# Reading a Minibinder's Interface with an HPr Protein

The surface covered on this target, an HPr family phosphocarrier protein from Paenibacillus, has two characters. Its helices display methionine, leucine and isoleucine side chains, while a loop serine and several acidic residues lie alongside. Our binder is an 87-residue miniprotein with three helices. Every structure and binding outcome here is a computational prediction, and none comes from an experiment.

Target sequence: MIRQTVVVPFEEGMHIRPANDLVQITAKFQSDIQFEREDEAADGKSVMEIMLLGAEHGNEILVTVDGEDEQAAMDAVKNFFQSKDGQT

Starting binder: GLSEEEEKELKKAAKRFREQEKIIVEILKKNGSKKVRKEFRELLEKFRREIRKIRAENPGESKLSPKVRIAIYRAFFDVFREFMRAI

Folding the sequences together gives this model.
């Protein structure tokens, strides 16, 4: 199990497009992926649950990954949040 | 722990929720019109209000409890139906 914090880089926040792009990545892994912000928790493989976090630009999200491919999954998630592609 | 019935209901509701999520994503990818995007924003606002109502009705329950999650999924089925009818 790996736990790390990421910061939302998208100026419009975690809206439908970046949430869907993230799920395209997370759905490929066998590991369980969870996102937490404040008192909210989301399945990292669910577009709607991710959007309901209400995460805006600059907000921190705690990522928890647990499974056989947990390191690869965490690396992919971190790379996504460091990218500017989800802003377009 | 979850009872056998609660686990079965949670899995069924989660599966339907995922299916409806996929439908919305495909609609937004195929049809990004102002009307469809407006209806989607209204879906999100209504869904958020339903979630807050469910939490207020279940004080002391964990936000991740099976009871709360099932209720949230079922509330989504209603707002999804309204969205599909409006577009």
């Amino acid at each position: 199990m790996i736990r790390q914090t990421v910061v939302v880089p998208f100026e419009e926040g975690m809206h439908i497009r970046p949430a869907n792009d993230l799920v395209q990545i997370t759905a490929k892994f066998q590991s369980d992926i969870q996102f937490e912000r404040e008192d909210e928790a989301a399945d990292g493989k669910s577009v709607m649950e991710i959007m309901l976090l209400g995460a805006e630009h600059g907000n921190e999200i705690l990522v928890t990954v647990d499974g056989e491919d947990e390191q690869a999954a965490m690396d992919a998630v971190k790379n996504f949040f460091q990218s500017k592609d989800g802003q377009t | 722990g979850l009872s056998e019935e609660e686990e079965k209901e949670l899995k069924k509701a989660a599966k339907r929720f995922r299916e409806q999520e996929k439908i919305i994503v495909e609609i937004l990818k195929k049809n990004g019109s102002k009307k469809v995007r407006k209806e989607f924003r209204e879906l999100l606002e209504k869904f958020r209000r339903e979630i807050r109502k469910i939490r207020a009705e279940n004080p002391g329950e964990s936000k991740l409890s099976p009871k709360v999650r099932i209720a949230i999924y079922r509330a989504f089925f209603d707002v999804f139906r309204e969205f599909m009818r409006a577009i």

In the starting model, binder residues F17, F40 and F76 surround target M48. Binder E21 hydrogen-bonds to target S46 and the backbone of M48, while binder R18 and R69 form salt bridges with target D43 and E49, respectively. All substitutions are in the binder, and each mutant is compared with the current lead, initially this design.

## 1. E21W/L44Q/Y73I

How would E21W/L44Q/Y73I change the interaction with the target?

Prediction: It would weaken it greatly.

No reliable bound arrangement emerges. Tryptophan cannot accept the hydrogen bonds that binder E21 does, and glutamine brings a polar group near target M48 and M51. Binder Y73 had only grazed target E49. The three effects cannot be separated, and the starting design stays.

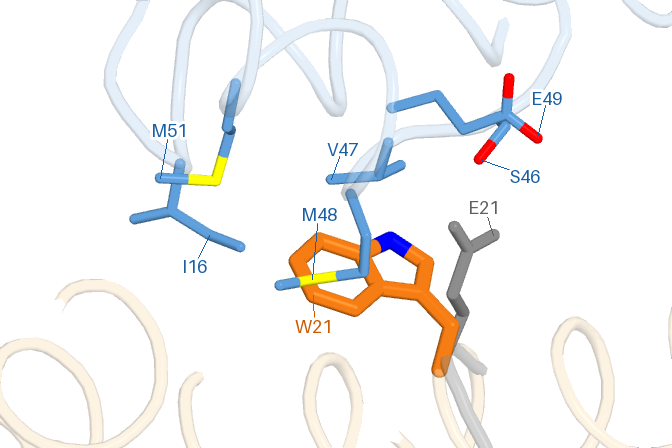
E21W laid onto the earlier pose near target I16, S46, V47, M48, E49 and M51, with the old side chain gray, the new one orange and target residues blue. Dashes in these pictures mark polar contacts in a single prediction; the text follows the consensus of the predictions, so the two can differ.

## 2. F76Y

Does the F76Y mutant bind more tightly than the current lead?

Prediction: No, far less tightly.

Binder F76, on helix 3, rests against target M48, and with tyrosine the complex cannot be modelled confidently. The added hydroxyl probably pays a price for entering a nonpolar environment. Phenylalanine stays.

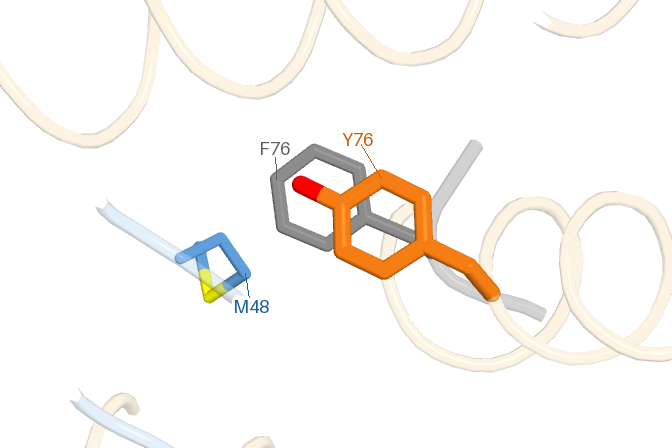
F76Y beside target M48.

## 3. I70L

Imagine a binder that differs from the current lead only by I70L. How would its affinity compare?

Prediction: Its affinity would be higher.

Neither side chain at this helix 3 position keeps contact with the target, so contacts do not explain the gain. Leucine's greater preference for helices may contribute. I70L is carried forward.

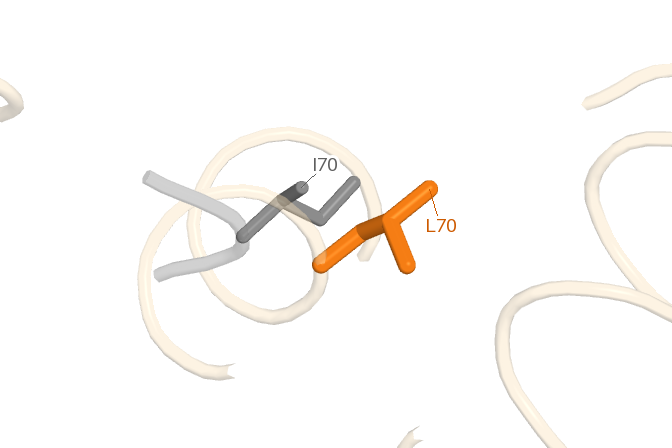
I70L, with no target residue close enough to draw.

## 4. K63Y

What would K63Y do to the interaction?

Prediction: It would strengthen it greatly.

This loop lysine only brushes target D39, E40 and A41. Tyrosine lies against target strand residues Q34, A41 and A42, hydrogen-bonding to the A41 backbone and to E49. Binder F47 also gains contact with target M48 and E49, although binder R55 loses its salt bridge to target E40. A flat ring seems to suit this patch better than a flexible, charged chain. This mutant becomes the current lead.

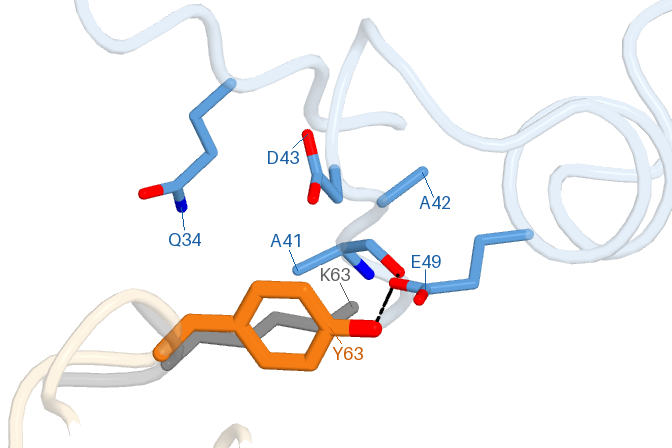
K63Y, with the old binder laid onto the new pose, near target Q34, A41, A42, D43 and E49.

## 5. E19R

Does E19R make the binder hold its target more tightly?

Prediction: No, about as tightly.

The charge reverses, but neither residue at this helix 1 position steadily engages the target. The substitution is not kept.

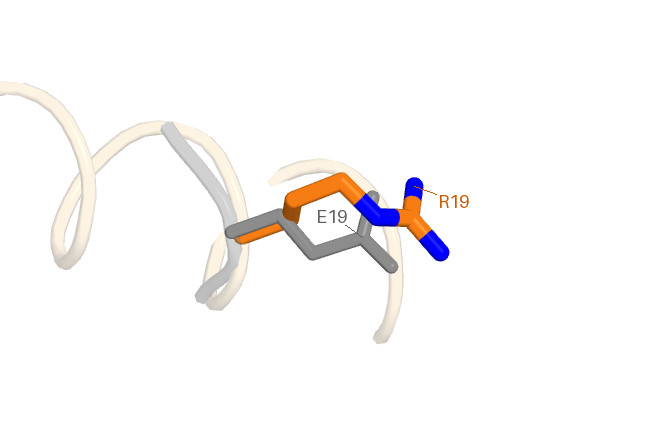
E19R, with no target residue near enough to show.

## 6. A14G

Suppose the only difference is A14G. How would affinity compare?

Prediction: It would be roughly unchanged.

Neither residue makes lasting contact with the target. Glycine can loosen a helix, but no penalty is apparent here in helix 1. The current lead stands.

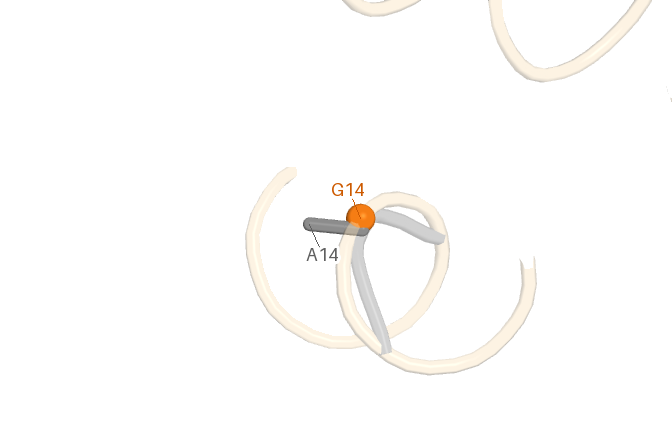
A14G, with no target residue in drawing range.

## 7. I24V/K67E/R69K

How would I24V/K67E/R69K affect the interaction?

Prediction: It would weaken it sharply.

Binder position 24 still meets target M48, and position 67 has no steady contact before or after. Binder R69, however, forms salt bridges with both target D43 and E49 in the current lead, and lysine keeps neither. That loss is a plausible cause, though this mutant does not isolate it. All three are dropped.

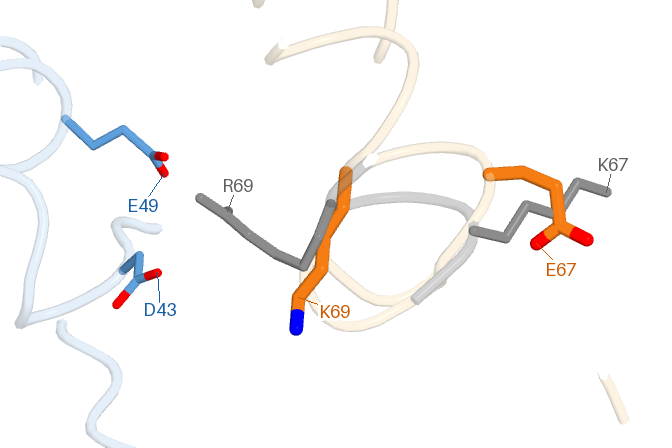
R69K and K67E with target D43 and E49.

## 8. E21L/R48K/Y63L

Does E21L/R48K/Y63L bind more tightly than the current lead?

Prediction: No, much less tightly.

The model finds no dependable placement, so we can reason only from the old contacts. Leucine cannot reproduce binder E21's hydrogen bonds to target S46 and the V47 and M48 backbone. The binder also gives up its ring at 63 and the arginine bonded to target L52's backbone. Any of these could contribute, and none of the substitutions is kept.

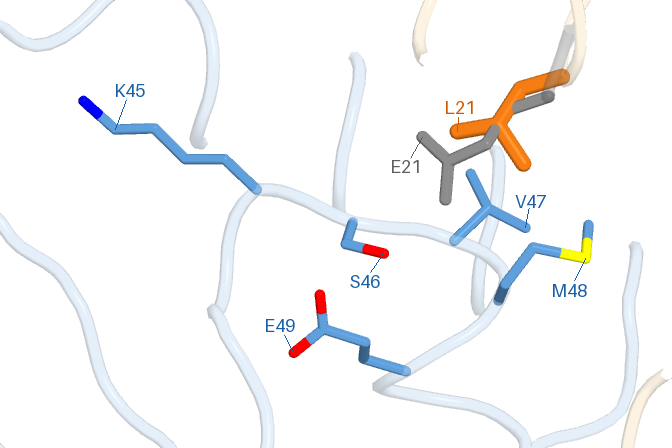
E21L laid onto the earlier pose, near target K45, S46, V47, M48 and E49.

## 9. I24W/R69Y/I72N

Picture the current lead with I24W/R69Y/I72N. Where would its affinity fall?

Prediction: Far below that of the current lead.

Again there is no trustworthy complex. Tyrosine removes the positive charge facing target D43 and E49, tryptophan may crowd target M48, and asparagine replaces an isoleucine that skims target E49. We cannot divide the blame, and the lead is unchanged.

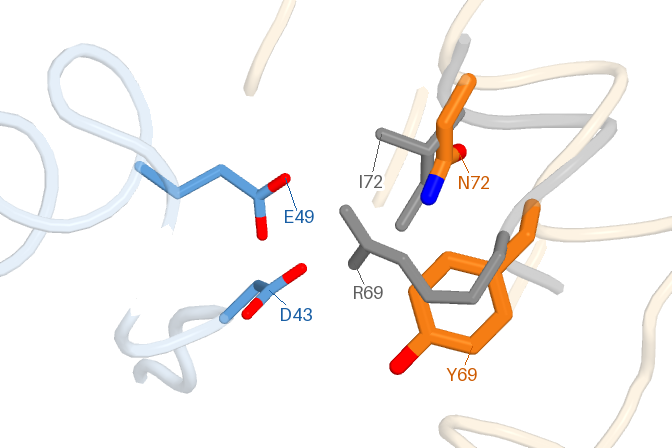
R69Y and I72N laid onto the earlier pose, beside target D43 and E49.

## 10. E4P

How would E4P change the interaction?

Prediction: It likely wouldn't change it.

Neither residue has a steady target partner, and proline is often tolerated near the start of a helix. Binder V25 loses contact with target I16 at no evident cost. E4P is not adopted.

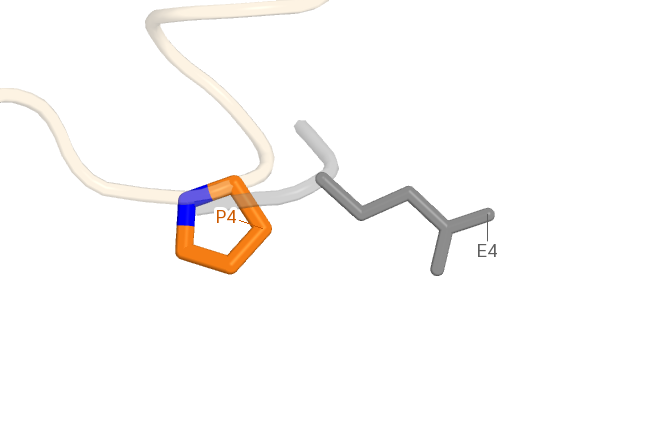
E4P, with no target residue close enough to appear.

## 11. Y63F

Does the Y63F mutant bind more tightly?

Prediction: No, about equally tightly.

Phenylalanine still covers target Q34, A41 and A42 but loses the hydrogen bonds. This suggests that ring packing supplies most of the benefit at binder position 63. Tyrosine remains in the lead.

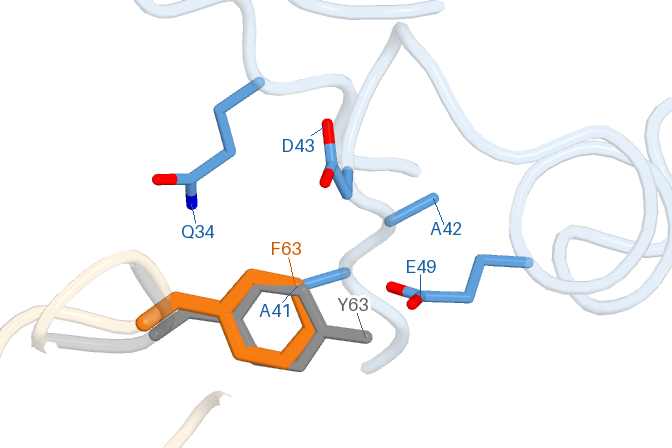
Y63F near target Q34, A41, A42, D43 and E49.

## 12. F47L

Imagine making only F47L. How would affinity compare?

Prediction: It would be much lower.

From helix 2, binder F47 spans target M48, E49 and L52, whereas leucine reaches only L52. Being hydrophobic is apparently not enough here without the ring's breadth. F47 stays.

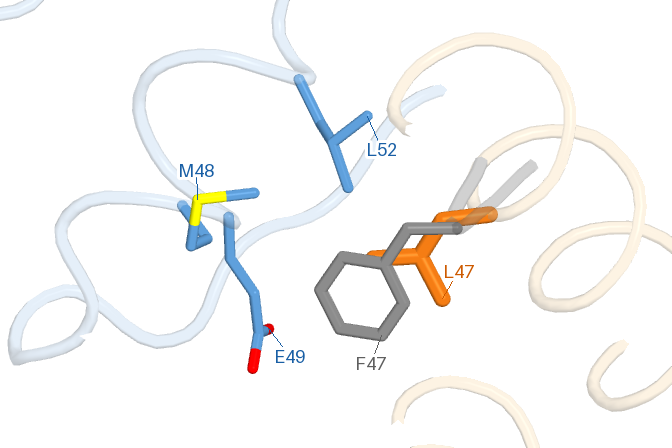
F47L beside target M48, E49 and L52.

## 13. R48K

What would R48K alone do to the interaction?

Prediction: It would probably leave it about the same.

Lysine on helix 2 still leans against target L52 but lacks arginine's hydrogen bond to that residue's backbone. The bond appears dispensable, which points suspicion in mutant 8 toward the two leucines. The current lead stands.

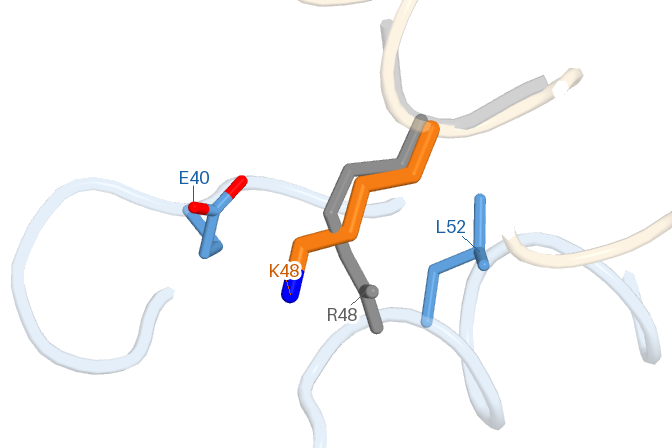
R48K with target E40 and L52.

## 14. F17M

Does F17M tighten binding?

Prediction: No, binding stays comparable.

In the current lead, binder F17 sits against target S46. Methionine only grazes target S46 and E49, and contacts elsewhere with target I16 and Q34 are reduced. This helix 1 ring therefore seems replaceable, though F17M is not kept.

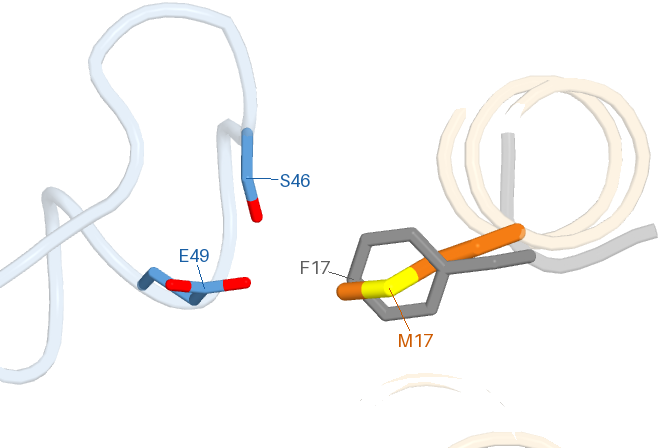
F17M near target S46 and E49.

## 15. R69K

Suppose R69K is the sole difference from the current lead. How would affinity compare?

Prediction: It would be far lower.

Lysine keeps the charge but loses the salt bridges to target D43 and E49, scarcely reaching D43. Binder F47 also slips off target M48. Arginine's broad guanidinium group probably spans the two acids in a way that a single amine cannot. This substitution could by itself account for mutant 7, and R69 stays.

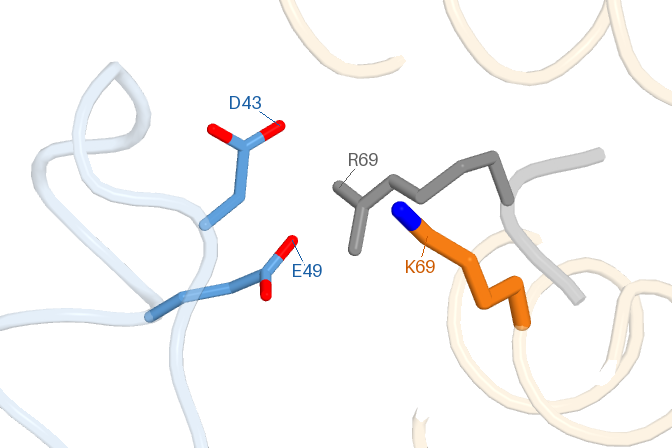
R69K beside target D43 and E49.

## 16. F17Q/K29E/R48K

How would F17Q/K29E/R48K change the interaction?

Prediction: It would strengthen it.

Binder Q17 hydrogen-bonds to target S46, where phenylalanine merely packed. Binder position 29 loses a glancing contact with target N20, and K48 touches target L52 without the backbone bond. Elsewhere, binder E21, V25 and L44 gain packing, while R18 loses its salt bridge and L28 and Y63 shed some packing.

A polar partner for the serine is an attractive explanation, since R48K alone changes little, but neither F17Q nor K29E is isolated. All three enter the current lead.

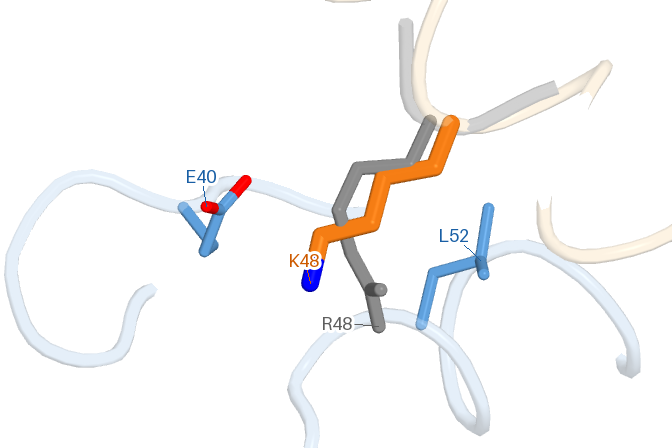
R48K, one of the three substitutions, near target E40 and L52.

## 17. R69K

Does R69K, made in this new lead, give tighter binding?

Prediction: No, it binds less tightly.

Lysine now forms a salt bridge with target D32, abandoning D43 and E49. The penalty is smaller than before, but the new pairing apparently cannot replace the old ones. Arginine stays.

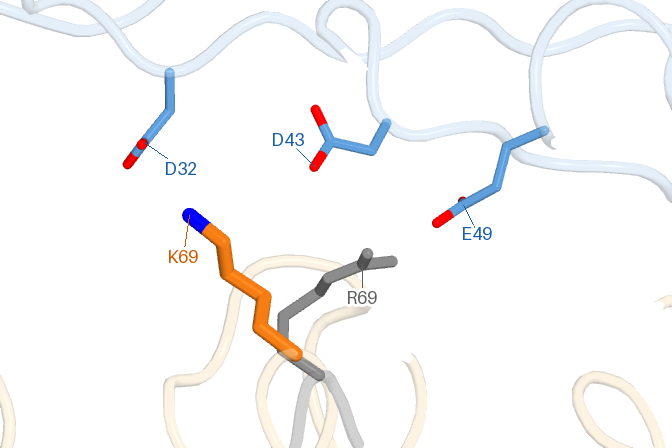
R69K with target D32, D43 and E49.

## What this target asks of a binder

The best design overall carries F17Q/K29E/R48K/K63Y/I70L. It has a confidently modelled interface and is predicted to bind far better than the start.

Final binder: GLSEEEEKELKKAAKRQREQEKIIVEILEKNGSKKVRKEFRELLEKFKREIRKIRAENPGESYLSPKVRLAIYRAFFDVFREFMRAI

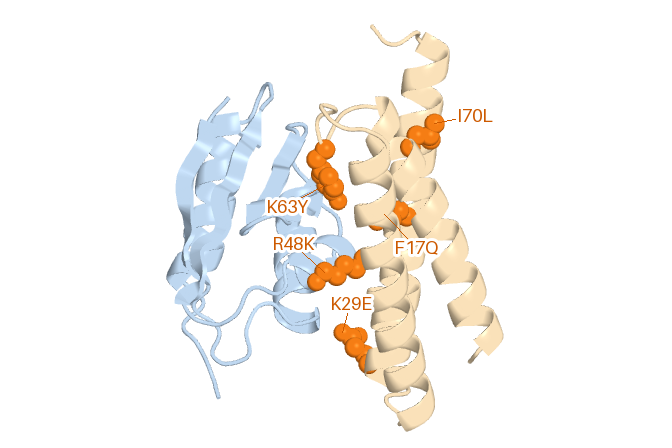
The whole final complex, with the target pale blue, the binder pale orange and side chains that differ from the start as orange spheres.

The predictions favor a hydrophobic enclosure for target M48, built from binder I24, F40, L44, F47 and F76. Beside it, they favor arginine at binder position 69 to bridge target D43 and E49, and an aromatic ring at 63, tyrosine or phenylalanine, over target A41 and A42. Leucine is preferred to isoleucine at 70, despite making no steady contact.

The favored design also meets target S46 with hydrogen-bonding side chains, binder E21 and Q17, although the evidence for both comes from combined substitutions. Binder positions 4, 14, 19 and 48 tolerate the changes tried.

The predictions warn against shrinking binder F47 to leucine, adding a hydroxyl to F76 or exchanging R69 for lysine. Each looks conservative, yet at these positions the target appears to want a particular shape and chemistry.